The target is a nuclear transport factor 2 family protein from Actinomycetes.

Target sequence: MRITVPDDCGNSPRNLLVSQLSVDWAAGNLDDVRAWLADDVRWEVLGDPGRDVEGALSLPRDVQEVEVYTAINHGKAASCNGCLVTPTEQIDFCHVFRFSGVAKTARIVHIRTYLVRS

Starting minibinder sequence: NYNELSEEEIEEGIELLKFLIEEAIEGGMSQRLADILEYIGARLVNSSGDNPEVDRLAEQVDALVSEYEAQQ

Predicted complex (target, then binder):
């Protein structure tokens, strides 16, 4: 899988974290993503109300390329967007994360994921 | 990140955060103070790299804010 990330991630731990989580999600490194999820995490995939957390974790398949465009944070919230390339489609994604706190050790309590297929 | 803090700004932020934490403990928490504590804490964590004092203060912020939210 080819990985492209912006040069300007700097020393922001949360921006680096949500960028890496998006890459791990795309790569199917599900244990690395799951390690950051609170036990009672809510993961909402827009337009897919029946999908549970494990289904959201395993949603990417056969990803050949992931590109991260932007990672930002404010308070307990963070967001990462980018795209996935599979043999059959390109999927633009945006994850909006809410953490339990502002410390580096805080876990994710809520994710809302927006997908656009083309 | 949309901006970076200098070493001097990090030190000033640490002193401000300590002051506001003391205000929360002595005078009580409000939603406005909780929001300010989270903002400053997040800025310091995201700008300071590996800074144990910032990490400790951020955990203290999280504990104080979590306690306040549990009471609402």
């Amino acid at each position: 899988m080819r990985i492209t990330v912006p040069d300007d991630c700097g020393n922001s731990p949360r921006n680096l974290l949500v960028s890496q989580l998006s890459v791990d999600w795309a790569a199917g490194n599900l244990d690395d993503v799951r390690a950051w999820l609170a036990d009672d995490v809510r993961w909402e995939v827009l337009g897919d109300p029946g999908r549970d957390v494990e289904g959201a974790l395993s949603l990417p398949r056969d990803v050949q390329e992931v590109e991260v465009y932007t990672a930002i944070n404010h308070g307990k919230a963070a967001s990462c967007n980018g795209c996935l390339v599979t043999p059959t489609e390109q999927i633009d994604f945006c994850h909006v994360f809410r953490f339990s706190g502002v410390a580096k050790t805080a876990r994710i309590v809520h994710i809302r994921t927006y997908l656009v297929r083309s | 990140n949309y901006n970076e803090l200098s070493e001097e700004e990090i030190e000033e932020g640490i002193e401000l955060l300590k002051f506001l934490i003391e205000e929360a403990i002595e005078g009580g928490m409000s939603q406005r103070l909780a929001d300010i504590l989270e903002y400053i804490g997040a800025r310091l964590v995201n700008s300071s790299g590996d800074n144990p004092e910032v990490d400790r203060l951020a955990e203290q912020v999280d504990a104080l804010v979590s306690e306040y939210e549990a009471q609402q």

Nothing here has been measured in an assay: all structures and effects on binding are a model's predictions.

Trial 1 makes three substitutions in the binder: E to K at position 4, A to V at position 42 and N to Q at position 46. E4, in the N-terminal loop, grazes target N11. On helix 2, A42 rests against target G75 and V102, while N46 lies against target S12 and P13 and hydrogen-bonds to S12, N73 and the R14 backbone.

The variant far outperforms the start in silico and becomes the running best. K4 and V42 have the same partners as their predecessors. Q46 keeps the bonds to target S12 and the R14 backbone and now leans on R14, but gives up N73. Binder N1 gains contacts with target N15, I72 and N73, while binder Y39 and E69 release target H74 and K76, respectively. Valine may fill its site better, and glutamine's reach may suit R14, but no single substitution can take the credit.

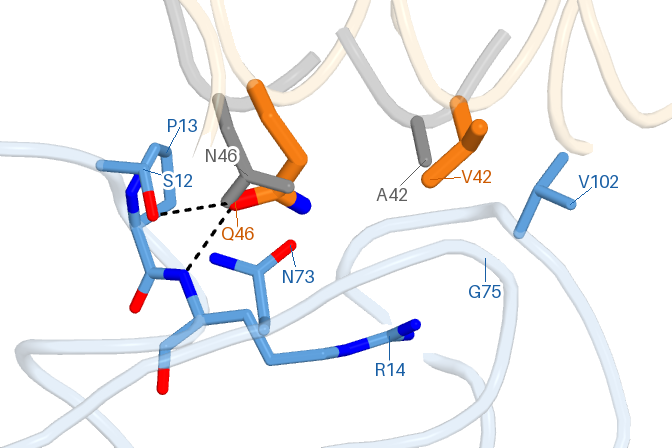
N to Q at position 46 and A to V at position 42 (old side chains gray, new orange), with target S12, P13, R14, N73, G75 and V102 in blue. In every panel, a dashed line is a polar contact in that particular model; a bond that most other predictions lack is treated as absent in the text.

Trial 2 combines N to S at position 1, V to D at position 42 and S to A at position 48. N1 touches target N15, I72 and N73, V42 covers target G75 and V102, and loop residue S48 has no lasting target contact. The combination is computed to be strongly unfavorable. S1 disengages, D42 retains only target V102, and binder Y2 loses target H74 and G75. Burying a carboxylate beside a nonpolar side chain is a plausible cost, though it is not tested alone.

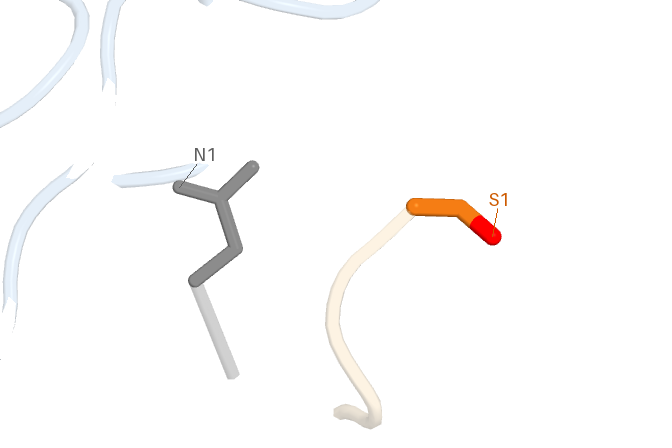
N to S at position 1, with the old binder overlaid on the new pose.

Trial 3 changes D to K at position 55 on helix 3, where the aspartate lies against target K104 and forms a salt bridge with it. In silico, this underperforms the running best by a wide margin. The binder can no longer be placed reliably, probably because an attractive charge pair has become a repulsive one.

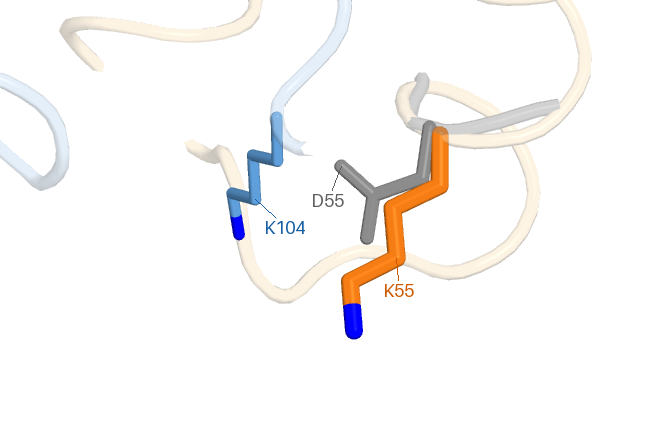
D to K at position 55, overlaid on the earlier pose beside target K104.

Trial 4 substitutes F to D at position 19, a helix 1 site with no consistent target contact. The computed effect is highly unfavorable, and no trustworthy bound arrangement emerges. Interface contacts do not explain this; the phenylalanine may support the binder's own fold in a way that a small, charged residue cannot.

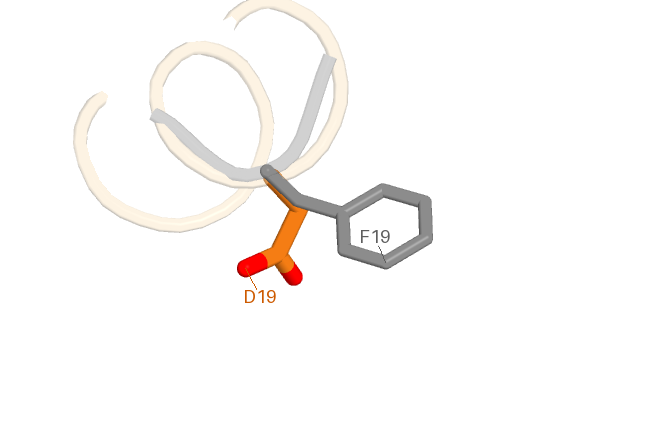
F to D at position 19, overlaid on the earlier pose.

Trial 5 changes G to A at position 41, where helix 2 just brushes target V102. The substitution is computed to be about neutral and is not kept. Alanine makes equally faint contact, so the added methyl group seems to fit without contributing much.

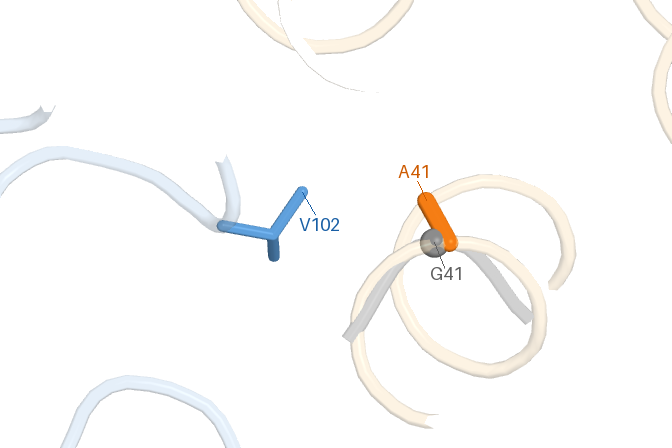
G to A at position 41, near target V102.

Trial 6 tests N to S at position 1 alone. The asparagine rests on target I72 and hydrogen-bonds to target N15 and the N73 backbone. The variant roughly matches the running best in silico, and asparagine stays. Serine loses the I72 contact but keeps the N15 bond and the backbone-to-backbone bond with N73, which may be enough. This suggests that the loss in trial 2 depends on its other substitutions.

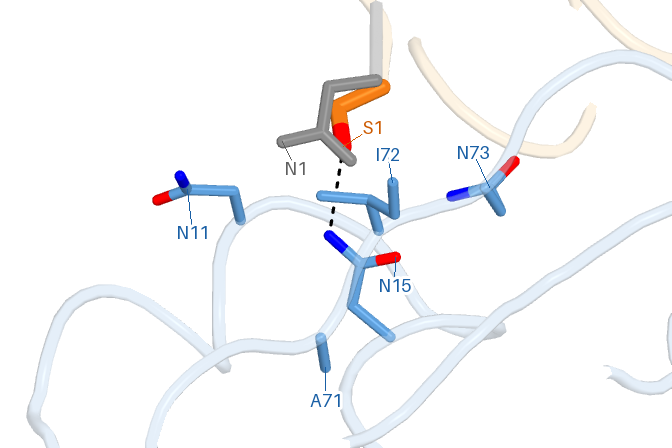
N to S at position 1, with target N11, N15, A71, I72 and N73.

Trial 7 brings together E to Q at position 38, D to G at position 50 and E to R at position 59. E38, on helix 2, forms a salt bridge with target K76 and touches V102. Loop residue D50 skims target K104, and E59, on helix 3, hydrogen-bonds to target T105. The variant greatly underperforms in silico, and its placement is too uncertain to assign contacts. Removing three acids and adding an arginine likely spoils the charge match with the target's lysines, although the individual effects are unresolved.

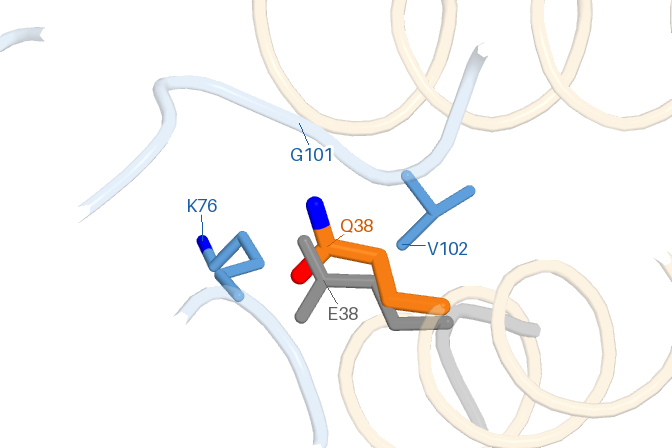
E to Q at position 38, overlaid on the earlier pose with target K76, G101 and V102.

Trial 8 changes L to H at position 16, on helix 1, where leucine makes no regular contact with the target. The substitution is computed to be favorable and joins the running best. Histidine does not engage the target either, so the contacts leave the gain unexplained.

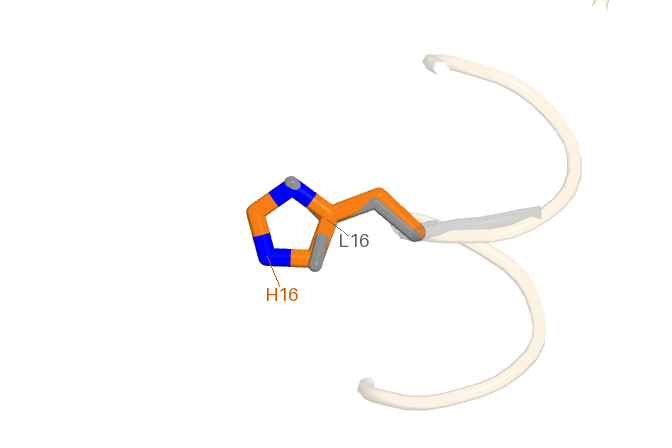
L to H at position 16 of the binder.

Trial 9 substitutes V to H at position 42, which sits against target G75 and V102. The result underperforms sharply in silico. Histidine keeps both partners, reaches target H74 and hydrogen-bonds to N73 and the G75 backbone. Binder N1, however, loses target I72 and N73 and bonds to the target's D8 backbone instead. The larger polar ring may displace the binder's N-terminus, showing how a residue can gain contacts while the design as a whole suffers.

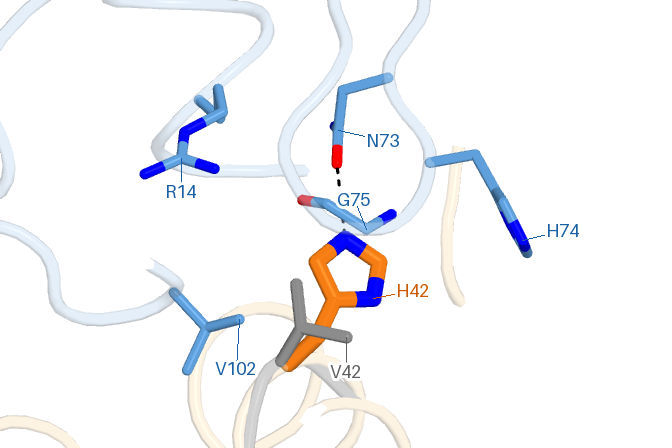
V to H at position 42, with target R14, N73, H74, G75 and V102.

Trial 10 changes I to Q at position 36, a helix 2 residue without a stable target partner. This variant outperforms the running best in silico and replaces it. Glutamine also stays out of the interface. An indirect effect on the helix is possible, but the contacts offer no explanation.

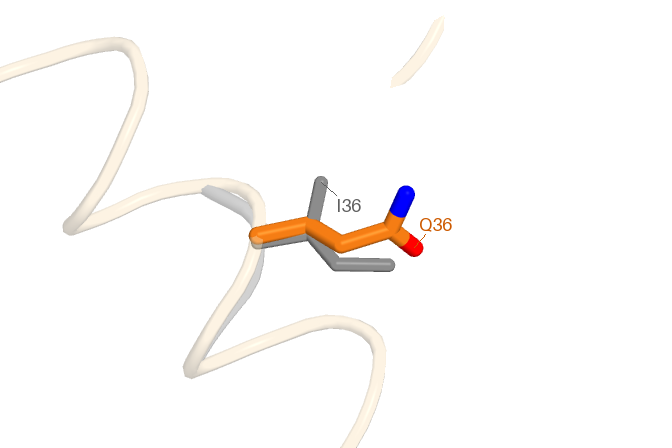
I to Q at position 36 of the binder.

Trial 11 substitutes Q to V at position 46, where glutamine lies along target R14 and hydrogen-bonds to its backbone and to S12. The change is computed to be very unfavorable, leaving no dependable model of the complex. Valine's short, branched side chain cannot form those hydrogen bonds, which is the likely cause.

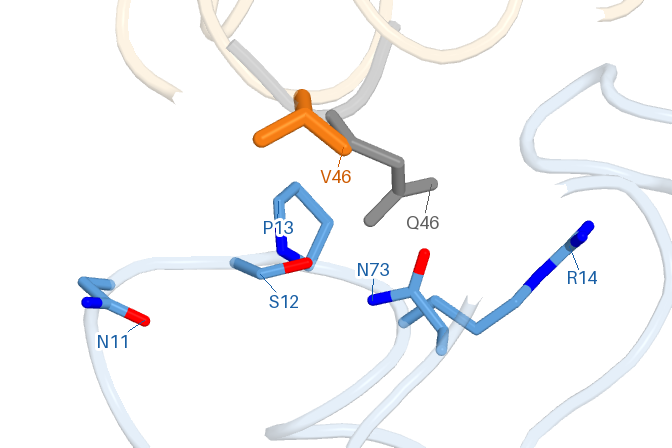
Q to V at position 46, overlaid on the earlier pose with target N11, S12, P13, R14 and N73.

Trial 12 combines Y to E at position 2, E to L at position 38 and A to S at position 58. Y2 lies on target N73 and H74 and bonds to the G75 backbone. E38 meets target K76 and V102, and A58, on helix 3, touches target A103. Together they underperform heavily in silico. E2 disengages, and binder N1 loses contacts with target N15, I72 and N73. L38 keeps its neighbors without the salt bridge, while S58 still meets target A103. Both the loosened N-terminus and the missing charge pair could contribute.

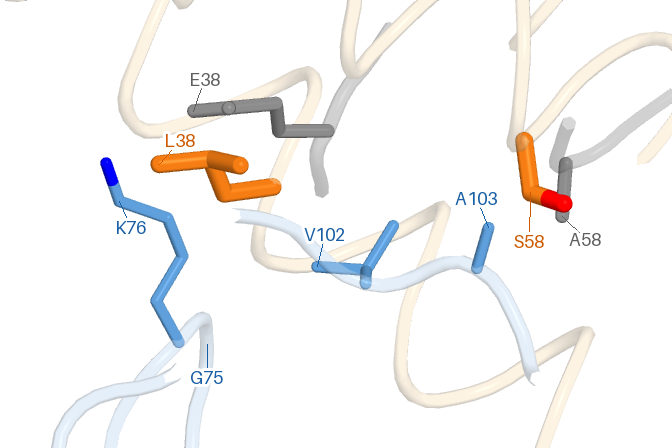
E to L at position 38 and A to S at position 58, with target G75, K76, V102 and A103.

Trial 13 makes Y to R at position 2, Q to N at position 46 and D to Q at position 55. On the target, Y2 engages N73 through G75, Q46 engages S12 and R14, and D55 pairs with K104. The set is computed to be strongly unfavorable, with no reliable placement of the binder. Asparagine at position 46 forms hydrogen bonds in the starting design, so the lost ring and acid are reasonable suspects, though none of the three is isolated.

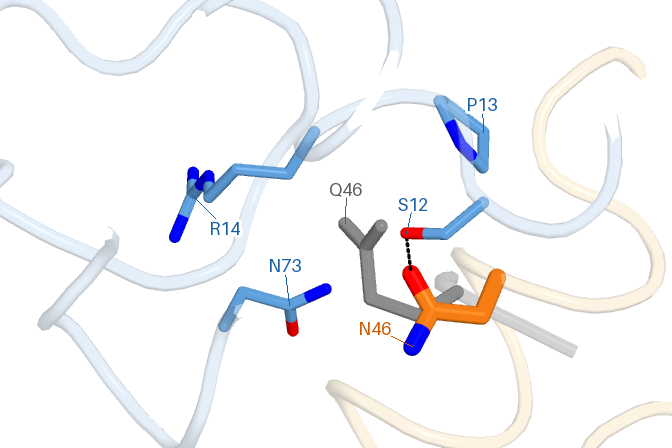
Q to N at position 46, overlaid on the earlier pose with target S12, P13, R14 and N73.

Trial 14 joins N to S at position 1, G to I at position 41 and D to Y at position 55. N1 holds target N15, I72 and N73, G41 grazes target V102, and D55 forms its salt bridge with target K104. The variant underperforms by a large margin in silico. The binder shifts: I41 presses on target V102 and Y55 on target P13 and K104, while S1 detaches. Serine alone is about neutral in trial 6, so the lost salt bridge or the added bulk is the likelier cause.

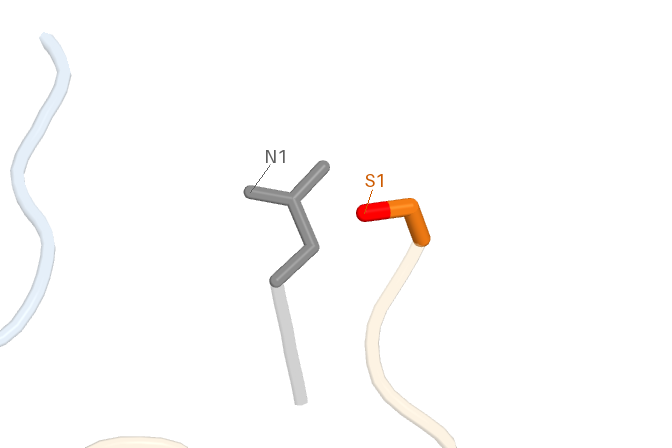
N to S at position 1, with the old binder superimposed on the new pose.

Trial 15 changes Q to E at position 46, putting an acid in place of the amide that bonds to target S12 and the R14 backbone. The computed outcome is highly unfavorable. Glutamate keeps both bonds, yet binder N1 loses contacts with target N15, I72 and N73. The local contacts do not explain so large a loss. The site may favor a neutral amide, which can donate hydrogen bonds as well as accept them and costs less to bury.

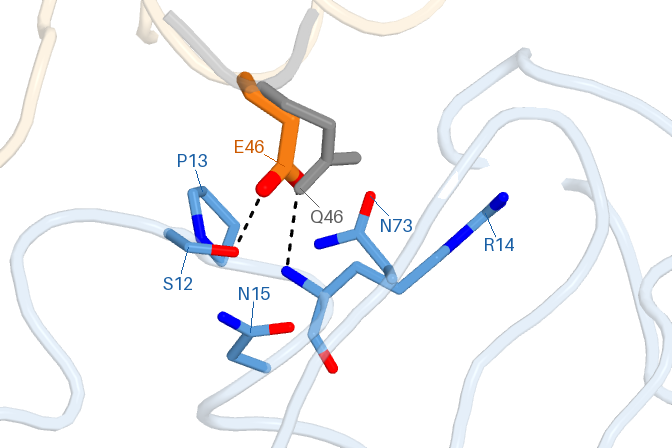
Q to E at position 46, with target S12, P13, R14, N15 and N73.

Trial 16 substitutes Q to Y at position 46, again replacing the partner of target S12 and R14. In silico, tyrosine greatly underperforms glutamine. The ring settles on target P13 without the former hydrogen bonds, the binder moves, and its N1 loses contacts. An aromatic side chain is probably too large for the site that the amide occupies.

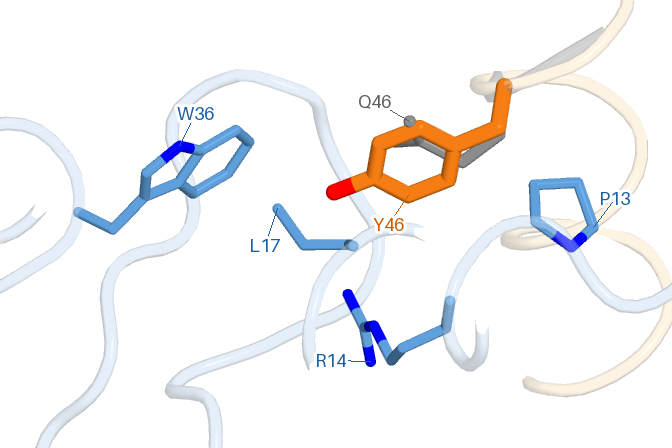
Q to Y at position 46, with the old binder overlaid on the new pose and target P13, R14, L17 and W36 drawn.

Trial 17 changes Y to V at position 2, where tyrosine covers target N73 and H74 and bonds to the G75 backbone. This is computed to be unfavorable. Valine finds no lasting target contact, and neighboring binder N1 lets go of target I72 and N73. As in trial 12, the tyrosine appears to help hold the N-terminus in place.

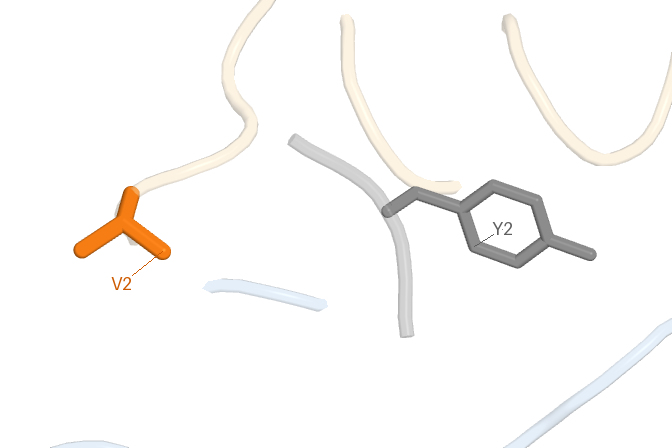
Y to V at position 2, with the old binder overlaid on the new pose.

Trial 18 substitutes E to I at position 38, where glutamate touches target V102 and pairs with target K76. The variant underperforms the running best in silico. Isoleucine lies against target G75, K76 and V102 but cannot form the salt bridge, and binder N1 loses contacts too. Together with trials 7 and 12, this suggests that packing does not replace the negative charge here.

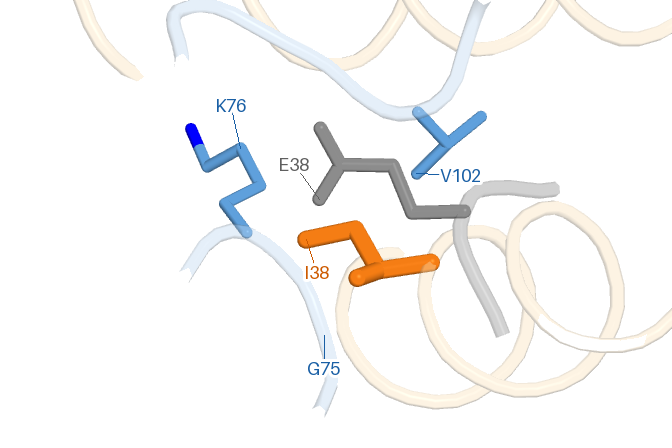
E to I at position 38, with target G75, K76 and V102.

The best design overall comes from trial 10. It carries E to K at position 4, L to H at position 16, I to Q at position 36, A to V at position 42 and N to Q at position 46. It far outperforms the start in silico, and its interface is predicted with confidence.

Final sequence: NYNKLSEEEIEEGIEHLKFLIEEAIEGGMSQRLADQLEYIGVRLVQSSGDNPEVDRLAEQVDALVSEYEAQQ

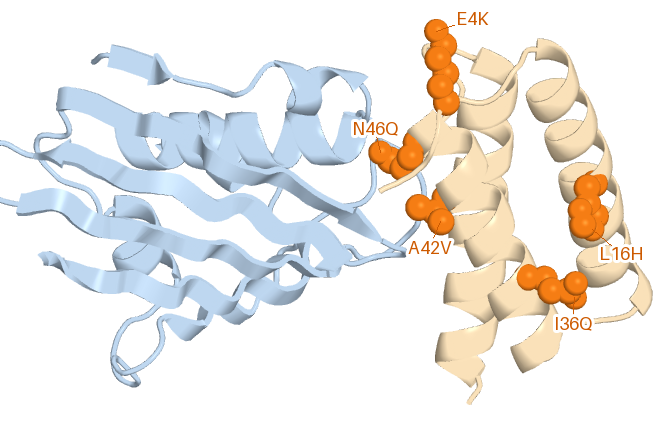
The whole final complex, with the target pale blue, the binder pale orange and side chains that differ from the start as orange spheres.

The predictions favor a binder that offers acids to the target's lysines: binder E38 for target K76, and binder D50 and D55 for target K104, which binder V45 and the G49 backbone also engage. On helix 2, they favor a compact nonpolar residue at position 42, against target G75 and V102, and glutamine at position 46, bonded to target S12 and the R14 backbone. At the N-terminus, they favor tyrosine at position 2 over target N73 and H74, with asparagine or serine at position 1. Binder A58, E59 and D62 complete the modelled interface along the target loop from G101 to T105, although none is varied alone.

The predictions argue against removing or reversing the charges at binder positions 38 and 55, placing charged or bulky residues at 42, using valine, glutamate or tyrosine at 46, and putting an acid in place of binder F19. Positions outside the interface, such as 16 and 36, can still yield computed gains. Extra contacts at one residue are a poor guide when they come at the expense of a salt bridge or the N-terminal loop's hold on the target.